Interviewer: What is the target, and where does the binder sit on it?

Designer: It is a winged helix DNA-binding domain-containing protein from an unclassified Microbacterium. The site spans several helices and an arginine-rich loop, and the binder is a three-helix minibinder of 73 residues. The structures, and every verdict on whether a mutation strengthens, weakens or maintains binding, are computed rather than measured.

Interviewer: The target sequence is: MDPACLRSDAATLLTALTPGKKRRSTIRGILSTWDMVQVGMPSRETLEATAGALSAAKLITIDDDWRLSLTAEGARIRAIPSGWAGMRTLPSVIEKHLPPLATDPRVTLPAELYDSARADHLRPRRGTPRGLRWFLEWGQPSWRRNRDR

The starting binder is: SEEEDKKLVEKLYSLLRELVKVIDSPDDSQAKGERILSLLRQILEVLDKLAKSGKYVDIVNKAYKVVPEVYNQ

Here is the predicted structure of the unmutated complex.
Amino acid sequence: MDPACLRSDAATLLTALTPGKKRRSTIRGILSTWDMVQVGMPSRETLEATAGALSAAKLITIDDDWRLSLTAEGARIRAIPSGWAGMRTLPSVIEKHLPPLATDPRVTLPAELYDSARADHLRPRRGTPRGLRWFLEWGQPSWRRNRDR
Amino acid sequence: SEEEDKKLVEKLYSLLRELVKVIDSPDDSQAKGERILSLLRQILEVLDKLAKSGKYVDIVNKAYKVVPEVYNQ
Repeated sequence: MDPACLRSDAATLLTALTPGKKRRSTIRGILSTWDMVQVGMPSRETLEATAGALSAAKLITIDDDWRLSLTAEGARIRAIPSGWAGMRTLPSVIEKHLPPLATDPRVTLPAELYDSARADHLRPRRGTPRGLRWFLEWGQPSWRRNRDR
Repeated sequence: SEEEDKKLVEKLYSLLRELVKVIDSPDDSQAKGERILSLLRQILEVLDKLAKSGKYVDIVNKAYKVVPEVYNQ
């Protein structure tokens, strides 16, 4: 893994974790947030490498079920991007505060766990959320809303 | 320009209409799931461009609250 890519991807992973020291994040939830932040999913290898690097740097913990939690230091770094920075800019701010990182070959993400989370992320959604319907109907600017009437 | 920004707004709402149409279709295939993600990603890219213009901040902020509801469903 290119060290610059590792550092950038590790910042993305830290962004994708639920804020707060006692909060646990699943691989499934991480895929969803990562996709929103980077407009694309990470590979199993990328998640494995970045989780291992952050764990070795003592910024996260990985439990036996591969739920990820922030350590006190991880939570401190995760909280640095305050205010109204757009969610897609958060990784670049976090990246600046990461310590030097290296992969940890002892940390392996089981393929079955990743594949299951990926399949769930790719599943067809059913039922348009009410907020999306409302936004489509009433959230547009007046010049557009009135054009079609 | 104002006209370029209006074109982005038109594209945003066109993508949102297509997204609703695809979500509501009876298809249960993985191809539907992939189409939904493709549309969401295109919507996020349009929102980034609109955010840079500064003229449609309220719409952009509201859309950024709605898009995660689909991702997390």

Each step mutates the best binder so far, which we call the reference. What happens with D24K and K32P?

Designer: The pair comes out behind in the prediction. Binder D24 hydrogen-bonds to target T128 and forms a salt bridge with R133, whereas lysine only grazes T128. Proline at 32, in helix 2, keeps contact with target P124 but loses the hydrogen bond to the R125 backbone. Either charge reversal or proline's strain on a helix could be responsible.

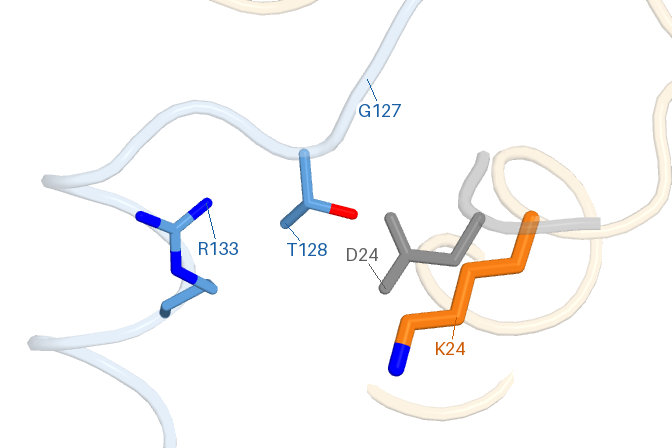
D24K near target G127, T128 and R133, with the old side chain gray, the new one orange and target residues blue. Dashes in these pictures mark polar contacts in a single prediction; the discussion ignores those that don't recur across predictions.

Interviewer: What about L37P with R41Y, both in helix 2?

Designer: They come out far behind, and the binder shifts position. Proline gives up L37's packing against target H121 and L122. Tyrosine trades R41's salt bridge to target D35 and contact with V39 for an interaction with R88. A disturbed helix is a plausible cause, but the two effects cannot be separated.

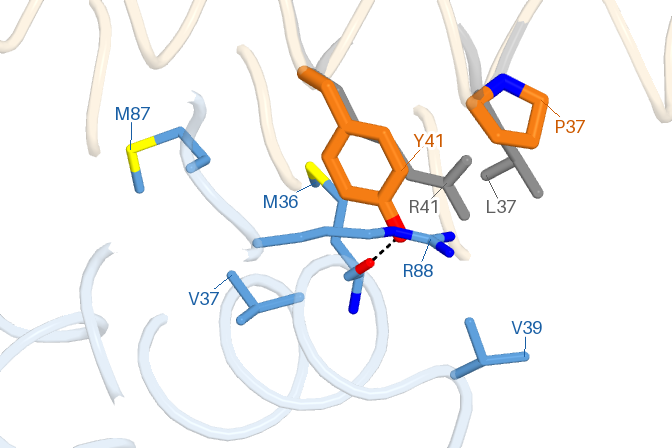
R41Y and L37P near target M36, V39 and R88, with the old binder laid onto the new pose.

Interviewer: And D27E with E69Q?

Designer: The prediction puts them level with the reference, so they are not kept. Binder position 27, in a loop, has no lasting target contact with either acid. In helix 3, glutamine rests against target P129 as glutamate does, which suggests that this contact needs no charge.

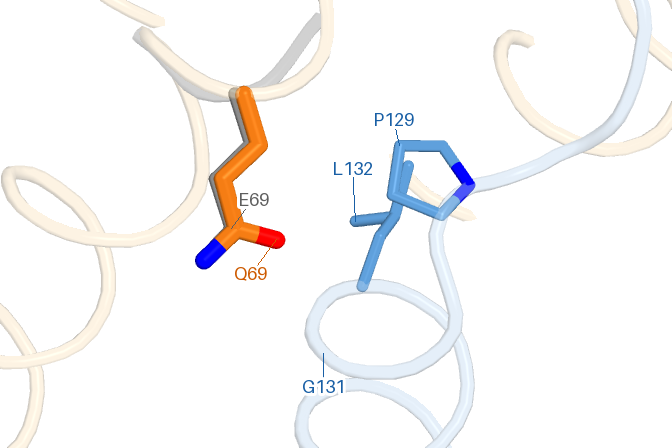
E69Q beside target P129, G131 and L132.

Interviewer: How does I23L fare?

Designer: It comes out ahead in the prediction and becomes the reference. Near the end of binder helix 1, isoleucine lies against target R126, G127 and T128. Leucine contacts R125 and T128, and its backbone hydrogen-bonds to that of G127. Moving the side chain's branch away from the backbone may let the target loop settle closer.

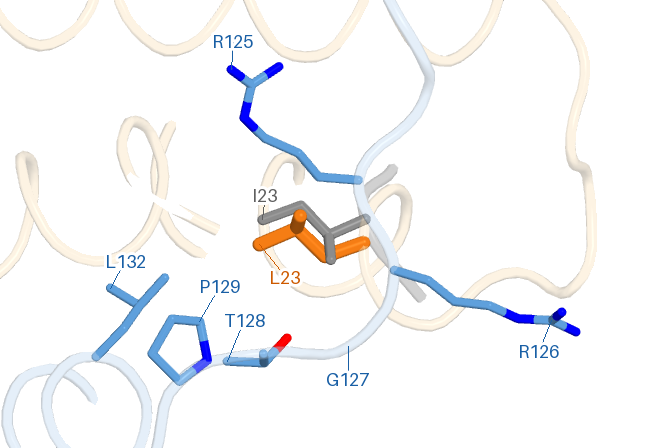
I23L beside target R125, R126, G127 and T128.

Interviewer: With L23 in place, what do K32R and I36L do?

Designer: Conservative as they look, they fall far behind in the prediction. Arginine at 32 keeps the hydrogen bond to the target's R125 backbone but loses the packing on P124, while leucine at 36 still touches R125. Binder L37 also loses target H121 and L122, so the new shapes may unseat this part of helix 2.

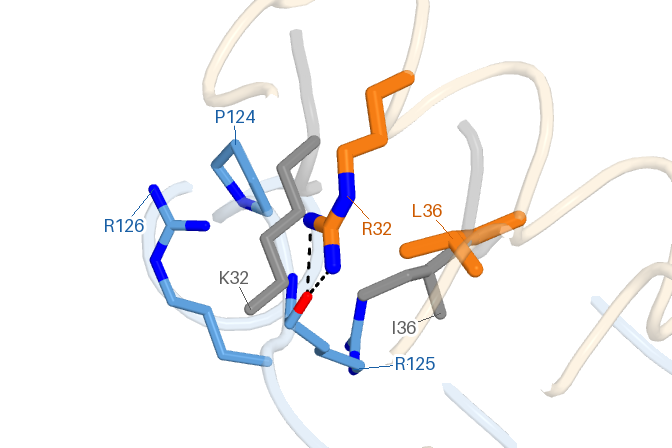
K32R and I36L with target P124, R125 and R126.

Interviewer: What about R41F alone?

Designer: That step comes out far behind. Phenylalanine lies against target V39 and R88 but cannot replace the salt bridge to D35. Farther away, binder V20 loses target L132, and binder L23 loses target R125. The ring's new packing apparently fails to repay the lost charge pairing and the disturbance elsewhere.

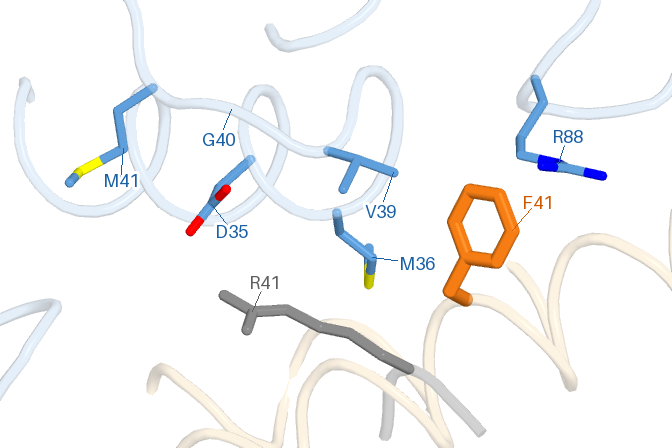
R41F among target D35, M36, V39 and R88.

Interviewer: How do L16A and Y64W do together?

Designer: They come out ahead in the prediction, and both join the reference. In helix 1, L16 touches target F135; alanine touches L136 instead, and binder L12 takes up contact with F135. In helix 3, Y64 rests on target R88, while tryptophan spreads over M36, M87 and R88. A broad ring suits methionines and arginine's flat end, and alanine may make room, but neither mutation can be credited alone.

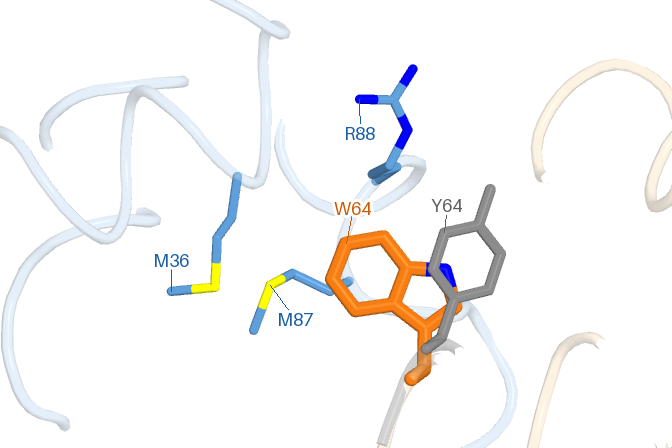
Y64W with target M36, M87 and R88.

Interviewer: What does Y13F do?

Designer: It draws level, and the reference keeps tyrosine. Without its hydroxyl, this helix 1 residue loses its hydrogen bonds to the backbone of target G139 and Q140, along with its R144 contact. The ring still sits against F135, L136 and Q140, suggesting that packing matters more here than those bonds.

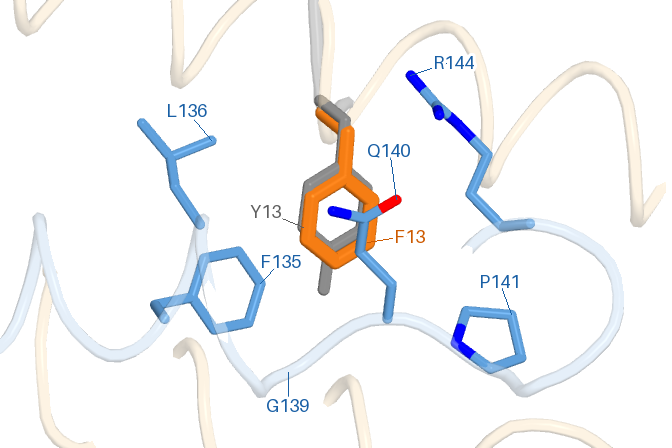
Y13F among target F135, L136, G139, Q140 and R144.

Interviewer: And Y56T with Q73A?

Designer: Neither ahead nor behind in the prediction. Binder Y56, in a loop, only brushes target W143, and threonine makes no regular contact. At the binder's tail, alanine keeps the backbone hydrogen bond to target R123 but gives up glutamine's packing on R125 and P129 and its bonds to R126 and G127. New contacts from binder E69 and V70 to target L132 may compensate.

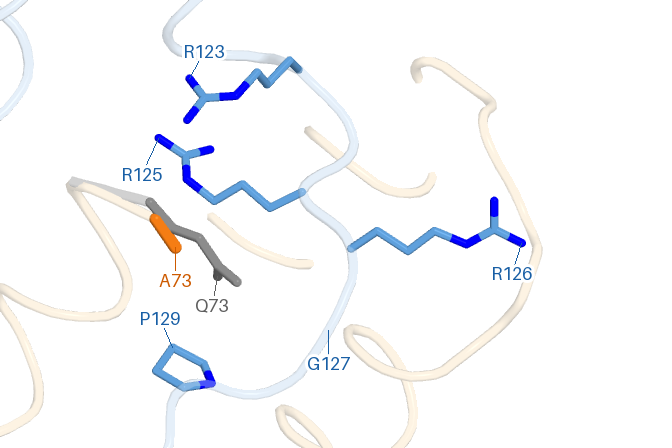
Q73A near target R123, R125, R126, G127 and P129.

Interviewer: What happens with E10V and D48S?

Designer: The prediction places them behind. Binder E10, in helix 1, forms salt bridges with target R144 and R147, whereas valine just touches W143. In helix 2, serine replaces D48's salt bridge to target R88 with a hydrogen bond and packing. Both mutations remove an acid facing arginine, a likely cost, though their shares are unknown.

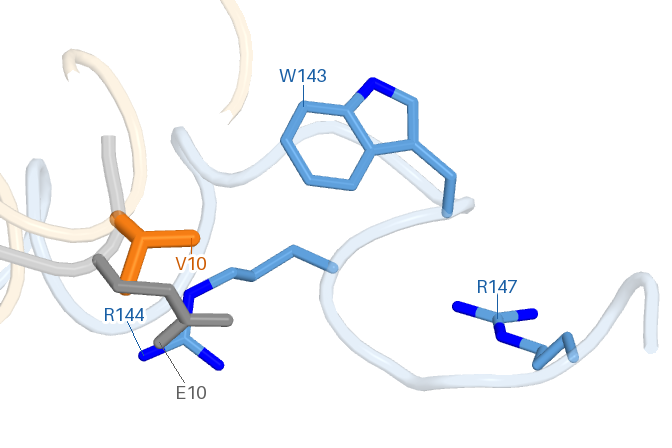
E10V beside target W143, R144 and R147.

Interviewer: How about Y13D with R41Q?

Designer: This pair comes out far behind. Aspartate at 13 gains a salt bridge to target R144 but abandons F135 and L136, and binder E10 loses its own bridge to R144. Glutamine at 41 hydrogen-bonds to target R88 and the D35 backbone in place of the salt bridge. The new polar contacts seem a poor exchange for the ring and the original charge pairs.

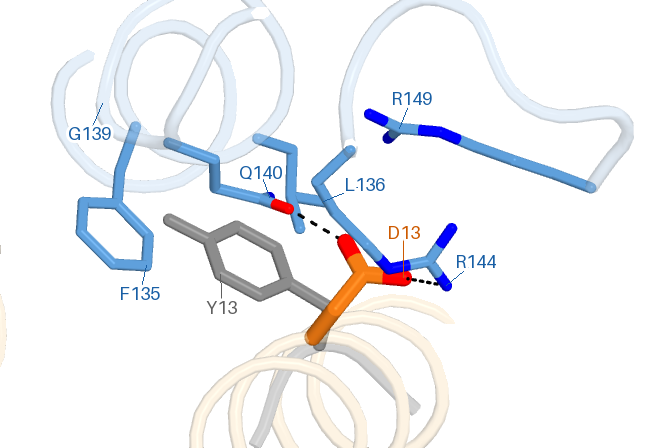
Y13D among target F135, L136, Q140 and R144.

Interviewer: What does D27N change?

Designer: It finishes even with the reference. This binder loop residue goes from skimming target P124 to having no consistent contact, so its charge probably matters little to the interface.

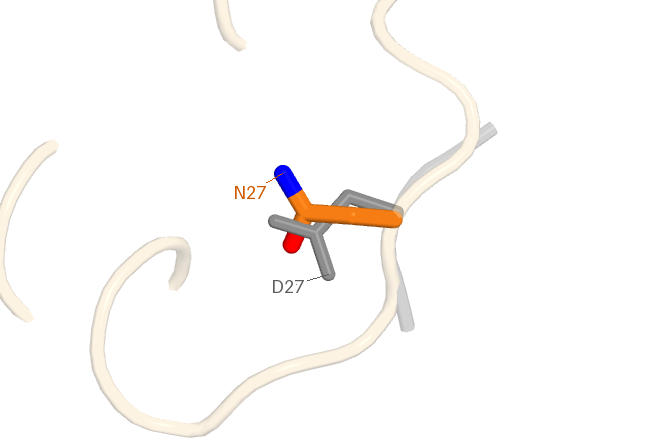
D27N, with no target residue close enough to be drawn.

Interviewer: And its neighbour, D28T?

Designer: Also level in the prediction. Aspartate and threonine both make only glancing contact with target P124 and R126. The starting binder has a salt bridge from D28 to target R126, but the reference lacks it, so there seems little to lose.

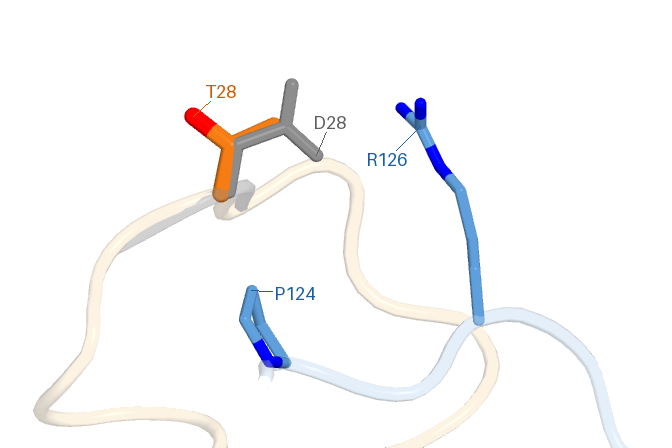
D28T near target P124 and R126.

Interviewer: How does Y71L fare, in helix 3?

Designer: It comes out about even. Tyrosine hydrogen-bonds to target D35 and lies against D35, M36 and H121. Leucine sits against S32 and M36, keeping the backbone bond to R125 and adding one to R28. Binder L40 and R41 also pick up target M36, so repacking may offset the losses, which include binder D48's salt bridge.

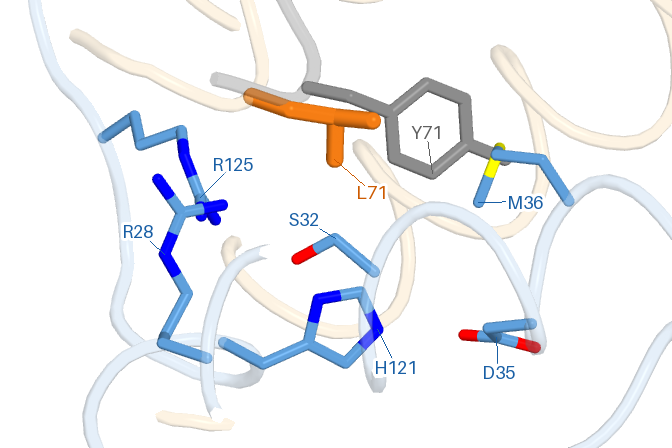
Y71L among target R28, S32, D35, M36, H121 and R125.

Interviewer: What about D24L with R41M?

Designer: The prediction has them level, with the binder in a shifted pose. Leucine loses D24's polar bonds to target T128 and R133. Methionine gives up the bridge to target D35 and settles against M36 and R88, while binder L37 and L40 also reach M36. Those polar contacts therefore appear replaceable, perhaps because flexible methionine permits a different hydrophobic fit.

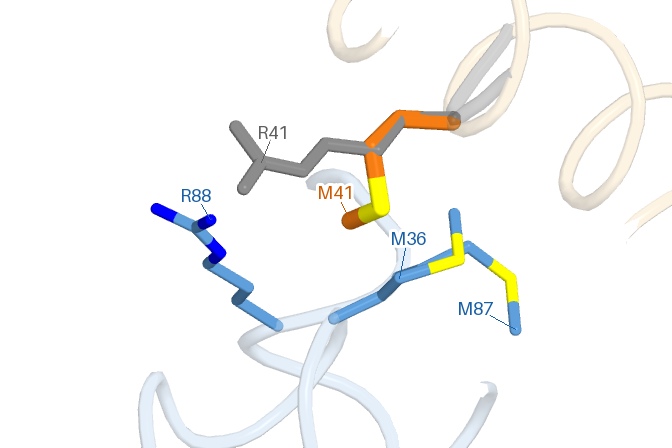
R41M near target M36, M87 and R88, with the old binder laid onto the new pose.

Interviewer: And Y13F combined with L37F?

Designer: Another tie, so the reference stands. Phenylalanine at 13 again preserves the ring's packing without the hydrogen bonds. At 37, phenylalanine keeps target H121 but loses L122, so a larger hydrophobic residue seems tolerated without evident gain.

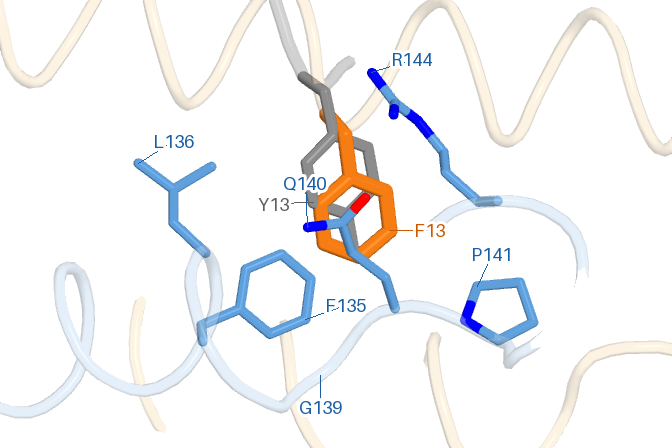
Y13F with target F135, L136, G139, Q140 and R144.

Interviewer: What do E10A and L37E do?

Designer: They come out far behind in the prediction. The variant cannot be placed reliably on the target, so there are no new contacts to interpret. Alanine cannot make E10's salt bridges to target R144 and R147, and glutamate puts a charge where L37 meets target H121 and L122. Either could contribute.

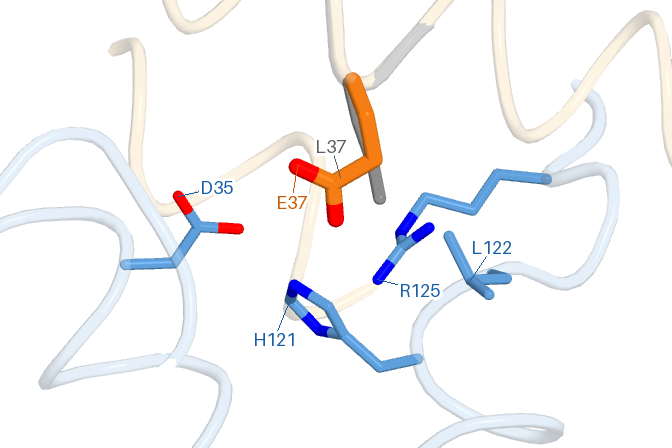
L37E near target D35, H121, L122 and R125, with the variant laid onto the earlier design's pose.

Interviewer: How about R17Y, in helix 1?

Designer: It ends up level and is not adopted. Both side chains touch target L136. Tyrosine removes a positive charge close to target R144, which might be expected to help, and the contacts do not explain why it makes no difference.

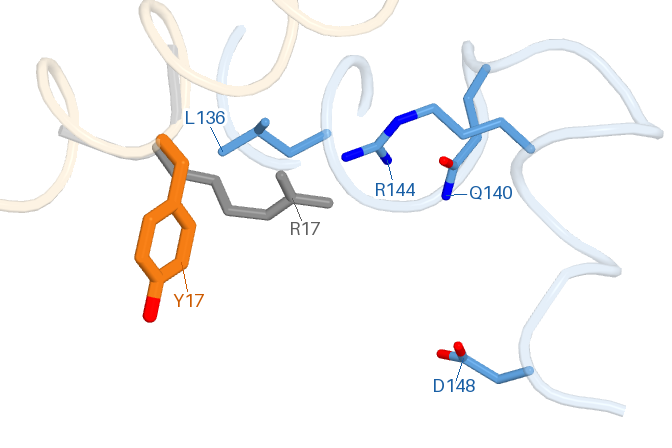
R17Y near target L136, Q140, R144 and D148.

Interviewer: What happens with V20S and Q73W?

Designer: They come out ahead in the prediction and are carried forward. In helix 1, V20 lies against target T128, L132 and L136, while serine concentrates on T128, adding hydrogen bonds. Tryptophan at the tail keeps glutamine's contacts and also covers target G127, whose lack of a side chain may suit a flat ring. Binder D24 loses its bridge to target R133. Both mutations plausibly improve the fit to the target loop, but neither is isolated.

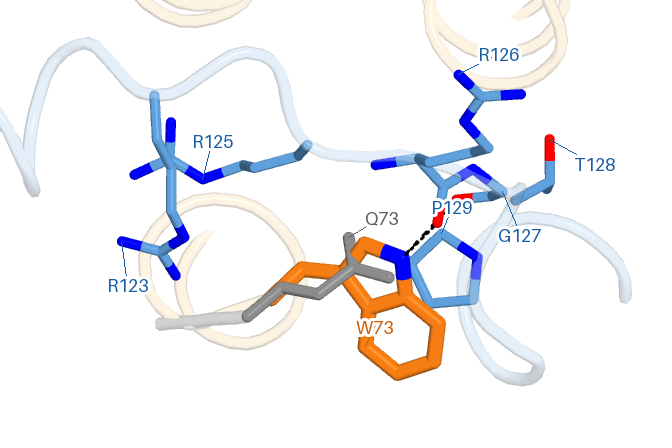
Q73W beside target R123, R125, R126, G127 and P129.

Interviewer: Which design is best overall?

Designer: The one carrying L16A, S20 in place of V20, I23L, Y64W and Q73W. It comes out far ahead of the start in the prediction, with a confidently modelled interface.

Its sequence is: SEEEDKKLVEKLYSLARELSKVLDSPDDSQAKGERILSLLRQILEVLDKLAKSGKYVDIVNKAWKVVPEVYNW

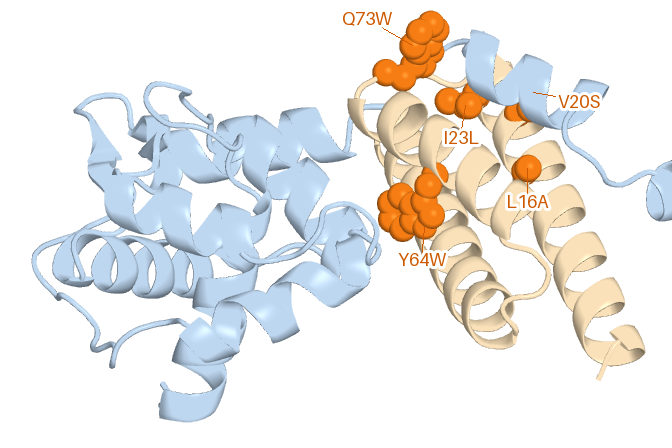
The whole final complex, with the target pale blue, the binder pale orange and the side chains that differ from the start as orange spheres.

Interviewer: So what does this target want from a binder?

Designer: The predictions favor a close fit along the target loop from R123 to P129. Leucine at binder position 23 is the clearest single gain, and a small hydrogen-bonding serine at 20 is favored together with tryptophan at 73. They also favor tryptophan at 64, against target M87 and R88, paired with alanine at 16.

Elsewhere they favor keeping an aromatic ring at binder position 13 against target F135 and L136, and a hydrophobic residue at 37 by target H121. Acids at 10 and 48 suit the target's arginines, though the evidence comes from paired mutations. Arginine at 41 suits target D35; methionine draws level alongside D24L, in a different pose.

Interviewer: And what should be avoided?

Designer: The predictions disfavor phenylalanine at binder position 41. They also disfavor combinations that put proline in helix 2, place an acid at 13 or 37, remove the acids at 10 and 48, or join K32R with I36L. The substitutions tried at 27, 28, 56, 69 and 71 leave predicted binding about the same, while the favored ones refine the fit against the target's loop and hydrophobic patches.